Designing an antibody Fv against an AlpA family transcriptional regulator

The target was an AlpA family transcriptional regulator from an unclassified Massilia, possibly one domain of it: MMSNHNMNAPKRFLRLPAVIDLVGIKRTVIYDGIKKGTFPAPVQISVRAVAWDEEELVIWQRNLSRGVKKQAV

The starting antibody Fv was: VH: QVQLVQSGAEVKKPGASVKVSCKASGYTFTDHVIHWVRQAPGQGLEWMGWINPGSGDTNFAQIFQGRVTLTRDTSISTAYMDLNRLKSDDTAVYYCARFRPWRLRGLALAMDVWGAGTTVTVSS VL: DIQMTQSPSSLSASVGDRVTITCQASQDIKRYLNWYQQQPGKAPKLLIYDASTLHTGVPSRFSGSGSGTDFTFTISSLQPEDIGTYYCQQVYDGPTFGGGTKLEIK

The predicted pose of the binder on its target:
């Protein structure tokens, strides 16, 4: 067998605006968390571009960042 | 050397509350989530909740919602677990554990450092 | 709530035996599964994370495999110091532990 390039659907990578929209926190909080190791670091997707693995962001929301469930009001 | 030092054993009556402390050393306290896990005598491990010491955010297992409060004091690198309205089946060893951060690409979520545990006995 | 079903609940084996423990998740947890060892009277200790990656300092006789819902933990050649209870743990959503496997050694 050979590795099949269509074996998996592409992973979803999000650029910073989509990350902010998904996680609901400001850019400065995101980058502070990356520096401190409390927020997922992006991956280099090209020479001048980074993006975040959506799966890591979803797991981050579930396990590390969210407090006690609060009413949104 | 990374270390979590927990407070000593507690004996409580039903209806009381208990506060267990977990003092961190050897790393930056606010960089790692602290989880709380308990173990009743002869039983398995039961996850209770976590606190992000940097933000103060918390999350709890559904069965502990409303009875457990997780706090911290960043000035002394200490996390706290308060459990109220104690029942006899709350008798257990209570552990704090440090969660691995996303410091390196590809590192996974795991409880890599554990406290030695705090025995809480609830008896009438 | 993700339930982790671990089997067997206990086993007894001889030094040198190959030991296999399984863990099944109630839903797809990808590879976000850890294995811990708890020796009698001690706190749990991390052995394996990401289903198959050995934690620093863990002997190579310990291994893990699987993804999705079915996971296996193996000790290739049991040693006397491997006595204890072994727990799987999912960390995909609100971490939960399996029921544990108590390993006794003859």
């Amino acid at each position: 067998m050979m590795s099949n390039h269509n074996m998996n659907a592409p992973k979803r990578f999000l650029r910073l605006p989509a990350v902010i929209d998904l996680v609901g926190i400001k850019r400065t909080v995101i980058y502070d968390g990356i520096k401190k190791g409390t927020f997922p670091a992006p991956v280099q997707i090209s020479v001048r571009a980074v993006a975040w693995d959506e799966e890591e962001l979803v797991i981050w929301q579930r396990n590390l960042s969210r407090g006690v469930k609060k009413q949104a009001v | 050397q990374v270390q979590l030092v927990q407070s000593g054993a507690e004996v409580k009556k039903p209806g009381a509350s208990v506060k267990v402390s977990c003092k961190a050393s050897g790393y930056t306290f606010t960089d790692h989530v602290i989880h709380w896990v308990r173990q009743a005598p002869g039983q398995g491990l039961e996850w209770m909740g976590w606190i992000n010491p940097g933000s103060g955010d918390t999350n709890f297992a559904q069965i502990f919602q409303g009875r457990v409060t997780l706090t911290r004091d960043t000035s002394i690198s200490t996390a706290y677990m308060d459990l109220n309205r104690l029942k006899s089946d709350d008798t257990a060893v209570y552990y704090c554990a440090r969660f691995r951060p996303w410091r390196l690409r590809g590192l996974a979520l795991a409880m890599d450092v554990w406290g030695a545990g705090t025995t809480v006995t609830v008896s009438s | 709530d993700i339930q982790m079903t671990q089997s067997p609940s206990s086993l007894s084996a001889s030094v040198g035996d190959r030991v296999t423990i399984t863990c099944q998740a109630s839903q797809d947890i990808k590879r976000y599964l850890n294995w811990y060892q708890q020796q009698p009277g001690k706190a749990p200790k991390l052995l394996i994370y990401d289903a198959s990656t050995l934690h620093t300092g863990v002997p190579s006789r310990f291994s893990g495999s699987g993804s999705g819902t079915d996971f296996t933990f193996t000790i290739s050649s049991l040693q006397p110091e491997d006595i204890g209870t072994y727990y799987c743990q999912q960390v995909y959503d609100g971490p939960t532990f399996g029921g544990g496997t108590k390993l006794e050694i003859k």

The site ran from target Lys36 to Ala41, mostly loop, and from Glu55 to Val68, mostly helix. It offered nonpolar side chains, including Phe39, Ile59, Trp60 and Leu64, among charged ones. Binder residues carry a VH or VL label here and target residues carry neither, with numbering sequential along each chain. All structures and binding outcomes were predictions from modeled complexes, not measurements. The starting design, which could not be placed reliably on the target, served as the first lead.

In trial 1, VH N52Y and VH T58N produced a predicted loss in binding. Both swaps altered CDR-H2, but neither design had a dependable pose, so contacts could not explain the result. The swaps were dropped.

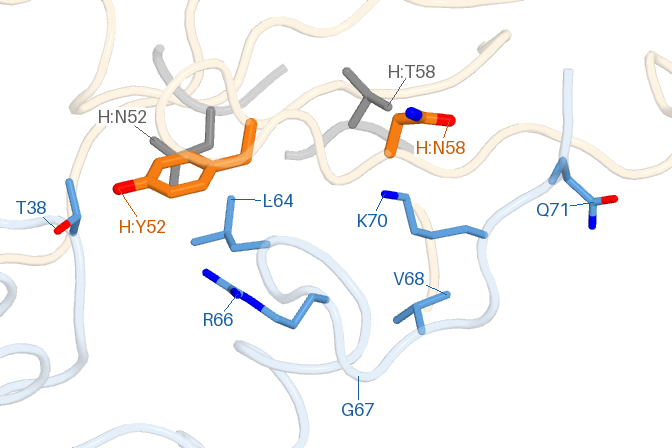
VH N52Y and T58N with target Thr38, Leu64 and Arg66, showing old side chains in gray, new ones in orange and target residues in blue. The close-ups each come from a single predicted structure, whose polar contacts are dashed; the discussion ignores those that don't recur across predictions.

Trial 2 paired VH D31F with VL Y32F and was predicted to underperform the current lead. It removed a charge from CDR-H1 and a hydroxyl from CDR-L1, again with no reliable pose to interpret. Neither swap was kept.

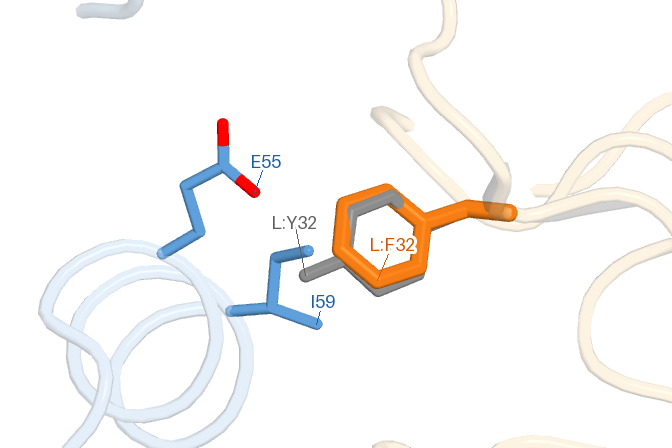
VL Y32F with target Glu55 and Ile59, the old binder laid onto the new pose.

In trial 3, the modeled complex suggested that VH P101M and VL K30R tightened binding. A credible pose emerged. VH Met101 in CDR-H3 lay against Gly37, Thr38, Phe39, Pro40 and Leu64, while VL Arg30 in CDR-L1 formed a salt bridge with Glu55. Flexible methionine can follow an uneven surface, and arginine pairs well with a carboxylate, so either could have helped. Both were carried forward.

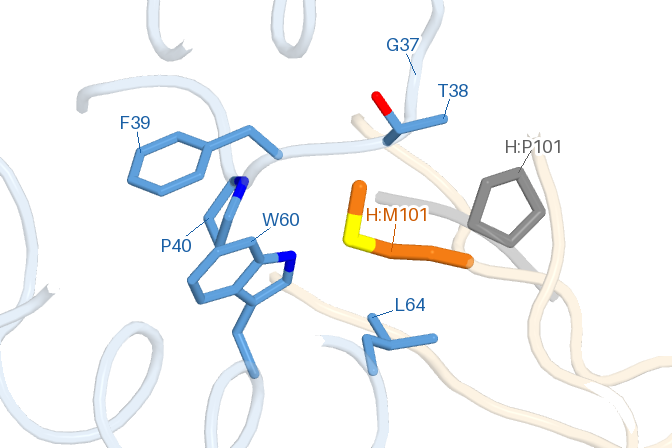
VH P101M with target Gly37 to Pro40, Trp60 and Leu64.

The trial 4 binder, with VH R103Q and VH L109M, was expected to bind less avidly than the current lead. VH position 103 made no lasting contact either way. The pose moved, VH position 109 traded Asn63 for Ile59, and VH Trp102 met Thr38. These changes did not clearly explain the loss, and the lead stood.

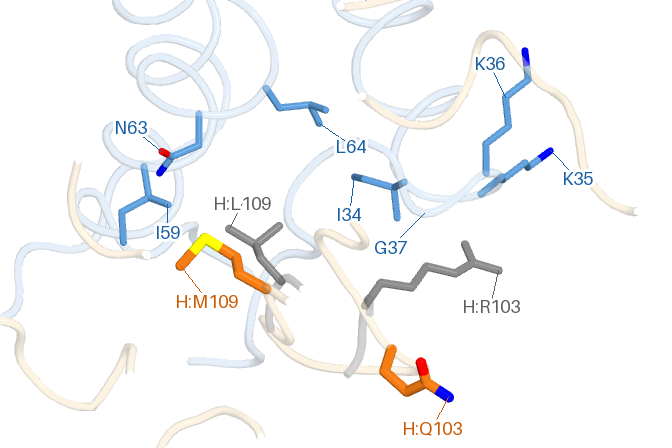
VH R103Q and L109M with target Lys36, Ile59, Asn63 and Leu64.

In trial 5, VH D57A with VH R103Q was a predicted setback for binding. VH Asp57 had only grazed Ser65, Arg66 and Gly67, and VH Arg103 had no regular partner, yet the variant could no longer be placed reliably. An acid near Arg66 may have mattered, though that swap was not tested alone. The pair was discarded.

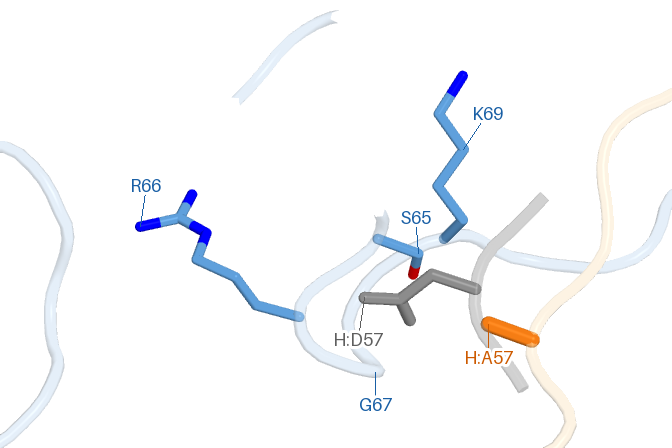
VH D57A with target Ser65, Arg66 and Gly67.

Introduced in trial 6, VH W102F and VH R103Q produced a predicted gain in binding. VH Trp102 had lacked a consistent contact, whereas in the shifted pose VH Phe102 rested against Gly37 to Pro40 and Trp60. VH Asn59 also reached Arg66, while VH Gln103 stayed unengaged. The smaller ring may have fitted more easily, but the gain belonged to the pair, and both joined the lead.

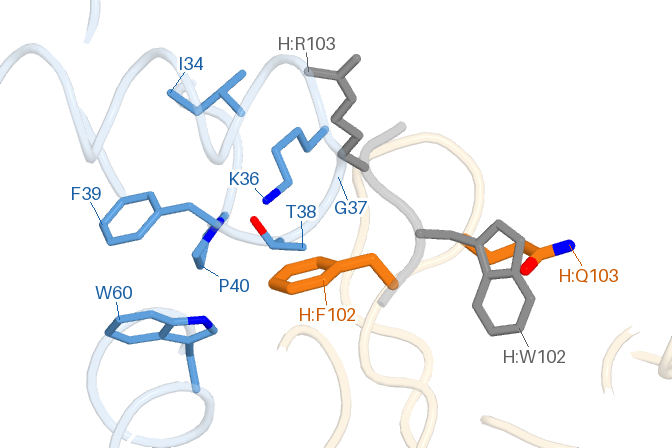
VH W102F and R103Q with target Gly37 to Pro40 and Trp60.

Trial 7 tested VH L109M alone and was predicted to roughly match the current lead. Leucine had skimmed Ile59 and Asn63. Methionine settled onto Ile59, but VH Met101 lost Leu64, so the changes may have offset each other. The lead was unchanged.

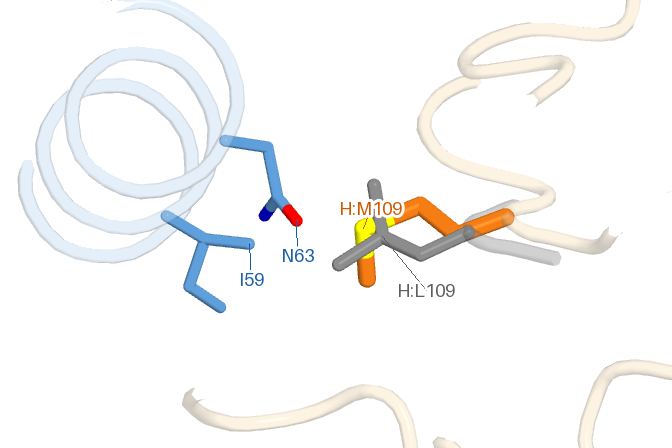
VH L109M with target Ile59 and Asn63.

In trial 8, modeling suggested that VH L104S, VH A108S and VH L109M together tightened binding. Neither serine held the target, nor had the residues they replaced, but the pose shifted and VH Met109 touched both Ile59 and Leu64. VH Phe99 gained Leu64, VH Met101 gained Gly37 and VH Asp57 gained Arg66. Meanwhile VH Trp50 left Leu64 and Ser65, and VH Asn59 left Arg66. Since the methionine alone had been neutral, one or both serines probably contributed, perhaps by reshaping CDR-H3. All three were kept.

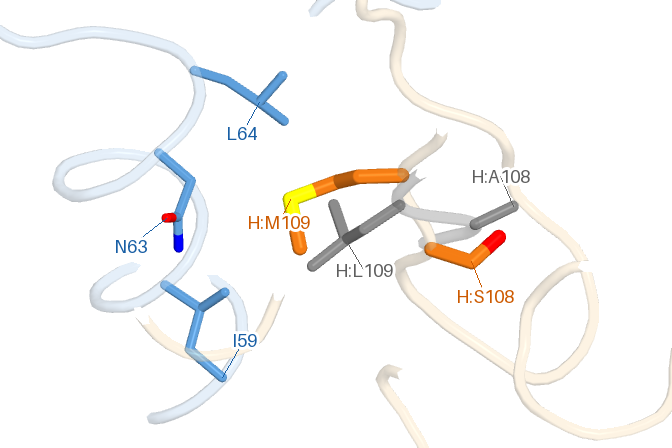
VH A108S and L109M with target Ile59, Asn63 and Leu64.

With VH D31G and VL Y92W, the trial 9 binder was expected to bind less avidly than the current lead. Glycine gave up the salt bridge from VH Asp31 to Lys36 and most of its contact with Thr38. In CDR-L3, VL Trp92 kept Ile59 and added Glu55, but retained a backbone hydrogen bond only to Arg62, losing Asn63. VH Leu107 also slipped off Trp60. The lost polar pairings plausibly outweighed the added packing, and neither swap was kept.

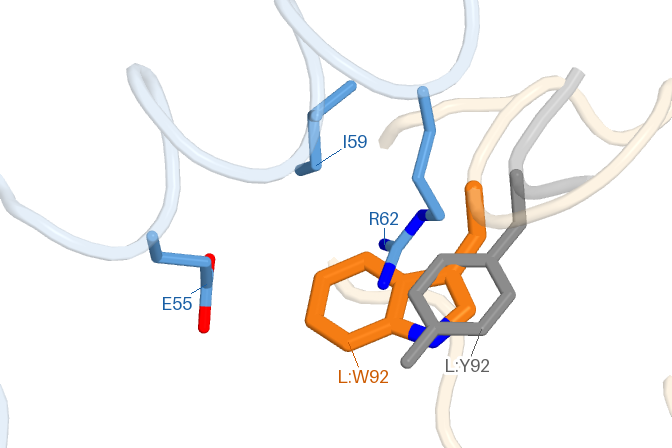
VL Y92W with target Glu55, Ile59 and Arg62.

In trial 10, VH W50Q with VH L107N was a large predicted setback. VH position 50 exchanged packing against Arg66 for a hydrogen bond to the Asn63 backbone. VH Leu107 had lain against Glu56, Ile59 and Trp60, with a backbone hydrogen bond to Glu56, and asparagine maintained none of this. Nearby CDR-H3 contacts rearranged as the pose moved. Polar amides were probably poor replacements for these broad nonpolar surfaces, and the lead stood.

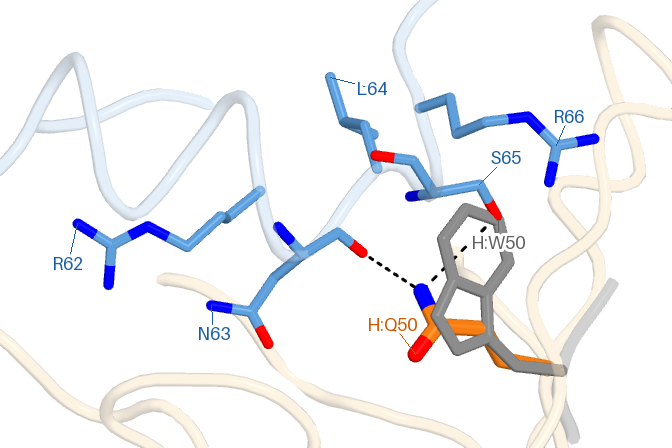
VH W50Q with target Arg62 to Arg66.

Trial 11 introduced VH F99M, VL R30E and VL Y92I, producing a large predicted loss in binding. The old residues had engaged Asn63 and Leu64, Glu55, and Ile59, Arg62 and Asn63, respectively. The variant had no trustworthy pose and was dropped. Repulsion between VL Glu30 and Glu55 was a plausible cause, but two aromatic rings vanished at the same time.

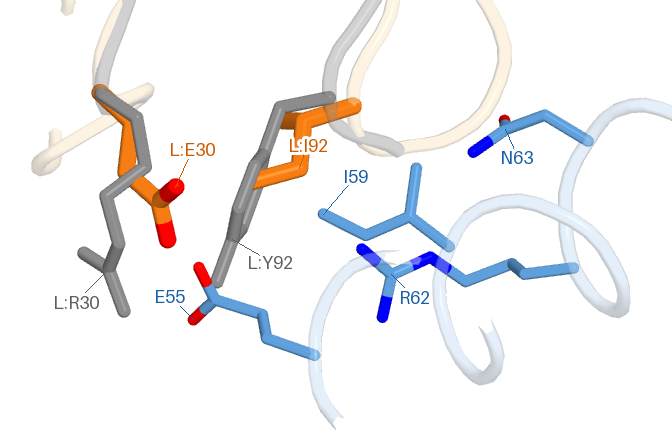
VL R30E and Y92I with target Glu55, Ile59, Arg62 and Asn63, the variant laid onto the earlier pose.

Trial 12, combining VL Y92R and VL D93N, was predicted to fall far below the current lead. VL Arg92 bridged to Glu55 in place of the tyrosine's contacts with Ile59, Arg62 and Asn63. VL Asn93 only brushed Arg62, where aspartate had made a salt bridge. The shifted pose brought VL Arg30 near the similarly charged Lys11 and cost VH its packing on Arg66 and Trp60 through VH Trp50, Asp57 and Leu107. The new bridge apparently could not compensate, and both swaps were discarded.

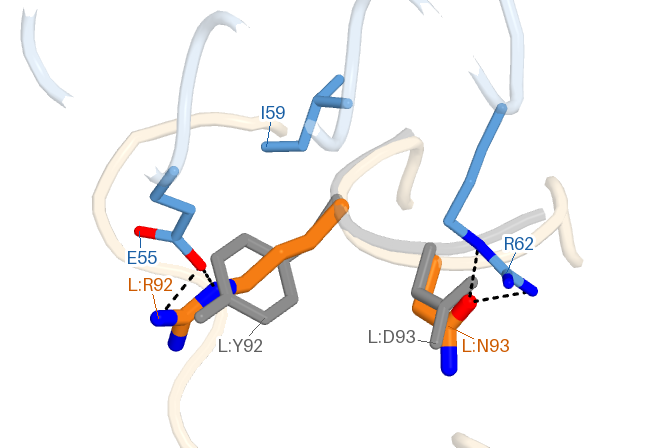
VL Y92R and D93N with target Glu55, Ile59 and Arg62, the old binder laid onto the new pose.

In trial 13, the modeled complex suggested that VL P95A tightened binding. Neither residue engaged the target consistently, although VH Asp57 gained contact with Gly67. Removing proline may have relaxed CDR-L3, but the contacts gave no direct explanation. The swap was carried forward.

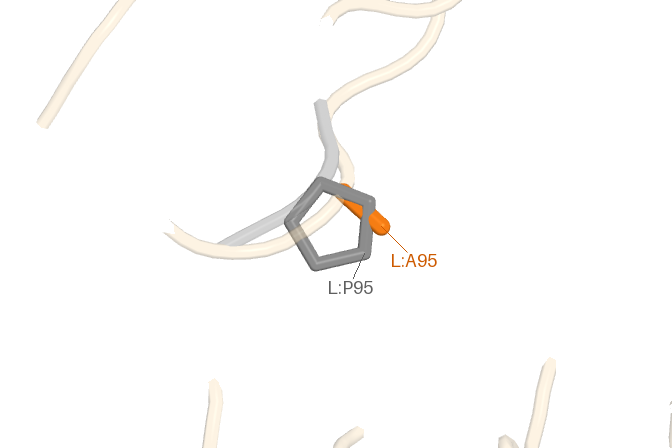
VL P95A, with no target residue close enough to draw.

The trial 14 binder, with VH D31Q, was expected to bind far less avidly than the current lead. Glutamine lost both the Lys36 salt bridge and the Thr38 contact. The pose shifted, moving VH Trp50 from Arg66 to Leu64 and Ser65 and parting VH Phe99 from Leu64. This isolated swap suggested that the short acidic side chain anchored the binder, and aspartate stayed.

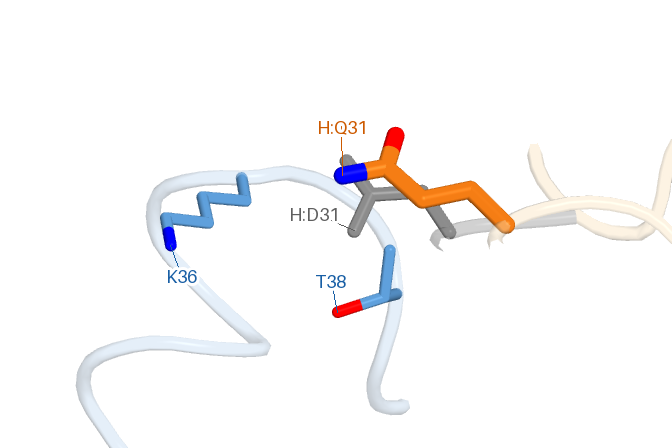
VH D31Q with target Lys36 and Thr38.

In trial 15, VH V33L was a large predicted setback for binding. Both residues touched Leu64, and the only contact lost was between VH Asp57 and Gly67. Leucine may have crowded a snug space, though the contacts hardly accounted for so large an effect. Valine was retained.

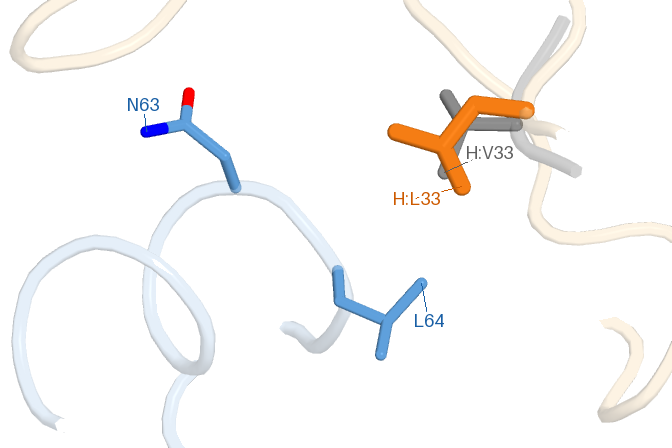
VH V33L with target Asn63 and Leu64.

Introduced in trial 16, VH F99S and VL R30W produced a large predicted loss in binding. They removed a ring that had rested on Leu64 and the charge that had paired with Glu55, and no reliable pose remained. Either could have been responsible, and neither was kept.

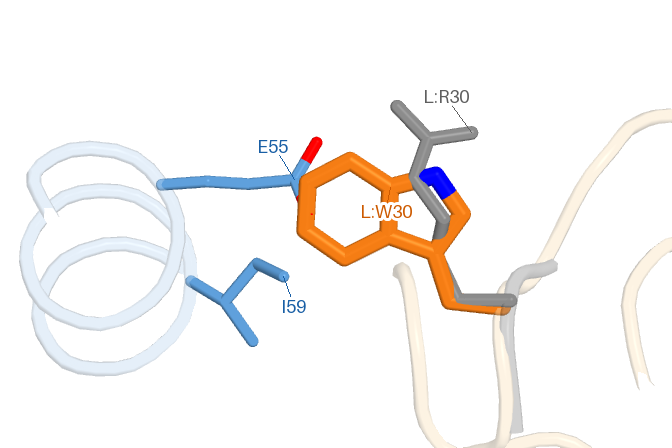
VL R30W with target Glu55 and Ile59, the variant laid onto the earlier pose.

The best design came from trial 13 and carried VH P101M, W102F, R103Q, L104S, A108S and L109M, with VL K30R and P95A. It had a confidently modeled interface and was predicted to bind far better than the start.

Its sequence was: VH: QVQLVQSGAEVKKPGASVKVSCKASGYTFTDHVIHWVRQAPGQGLEWMGWINPGSGDTNFAQIFQGRVTLTRDTSISTAYMDLNRLKSDDTAVYYCARFRMFQSRGLSMAMDVWGAGTTVTVSS VL: DIQMTQSPSSLSASVGDRVTITCQASQDIRRYLNWYQQQPGKAPKLLIYDASTLHTGVPSRFSGSGSGTDFTFTISSLQPEDIGTYYCQQVYDGATFGGGTKLEIK

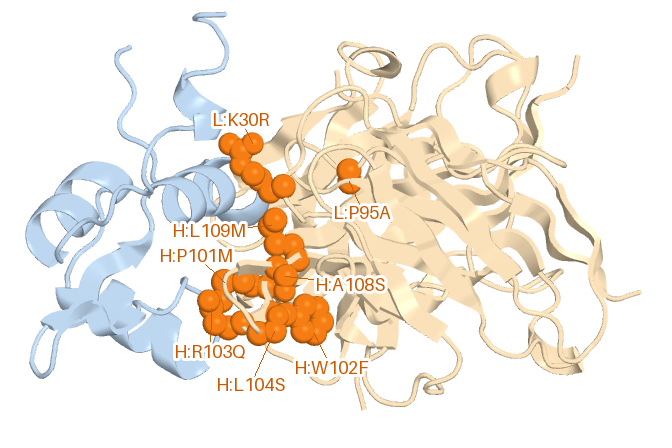
The whole final complex, with the target pale blue, the binder pale orange and side chains that differ from the start as orange spheres.

For this target, the predictions favored a nonpolar center. VH Met101 covered Gly37 to Pro40 and joined VH Val33, Phe99 and Met109 around Leu64. VH Leu107 lay on Ile59 and Trp60, with VH Met109, VL Tyr32 and VL Tyr92 also meeting Ile59, and VH Trp50 rested on Asn63 and Arg66. The early contacts of VH Phe102 were absent from the final interface.

Around that center, they favored complementary charges: acids at VH 31 and VL 93 for Lys36 and Arg62, and arginines at VL 30 and VL 31 for Glu55 and Glu56. VH Asn52 and Asp57 hydrogen-bonded to the target backbone at Leu64 and Gly67, while the CDR-L3 backbone engaged Arg62 and Asn63. The clearest things to avoid, from single swaps, were replacing the acid at VH 31 and enlarging the valine at VH 33. Grouped swaps also argued against removing the charges at VL 30 and VL 93, replacing VL Tyr92, or putting polar side chains at VH 50, 99 and 107.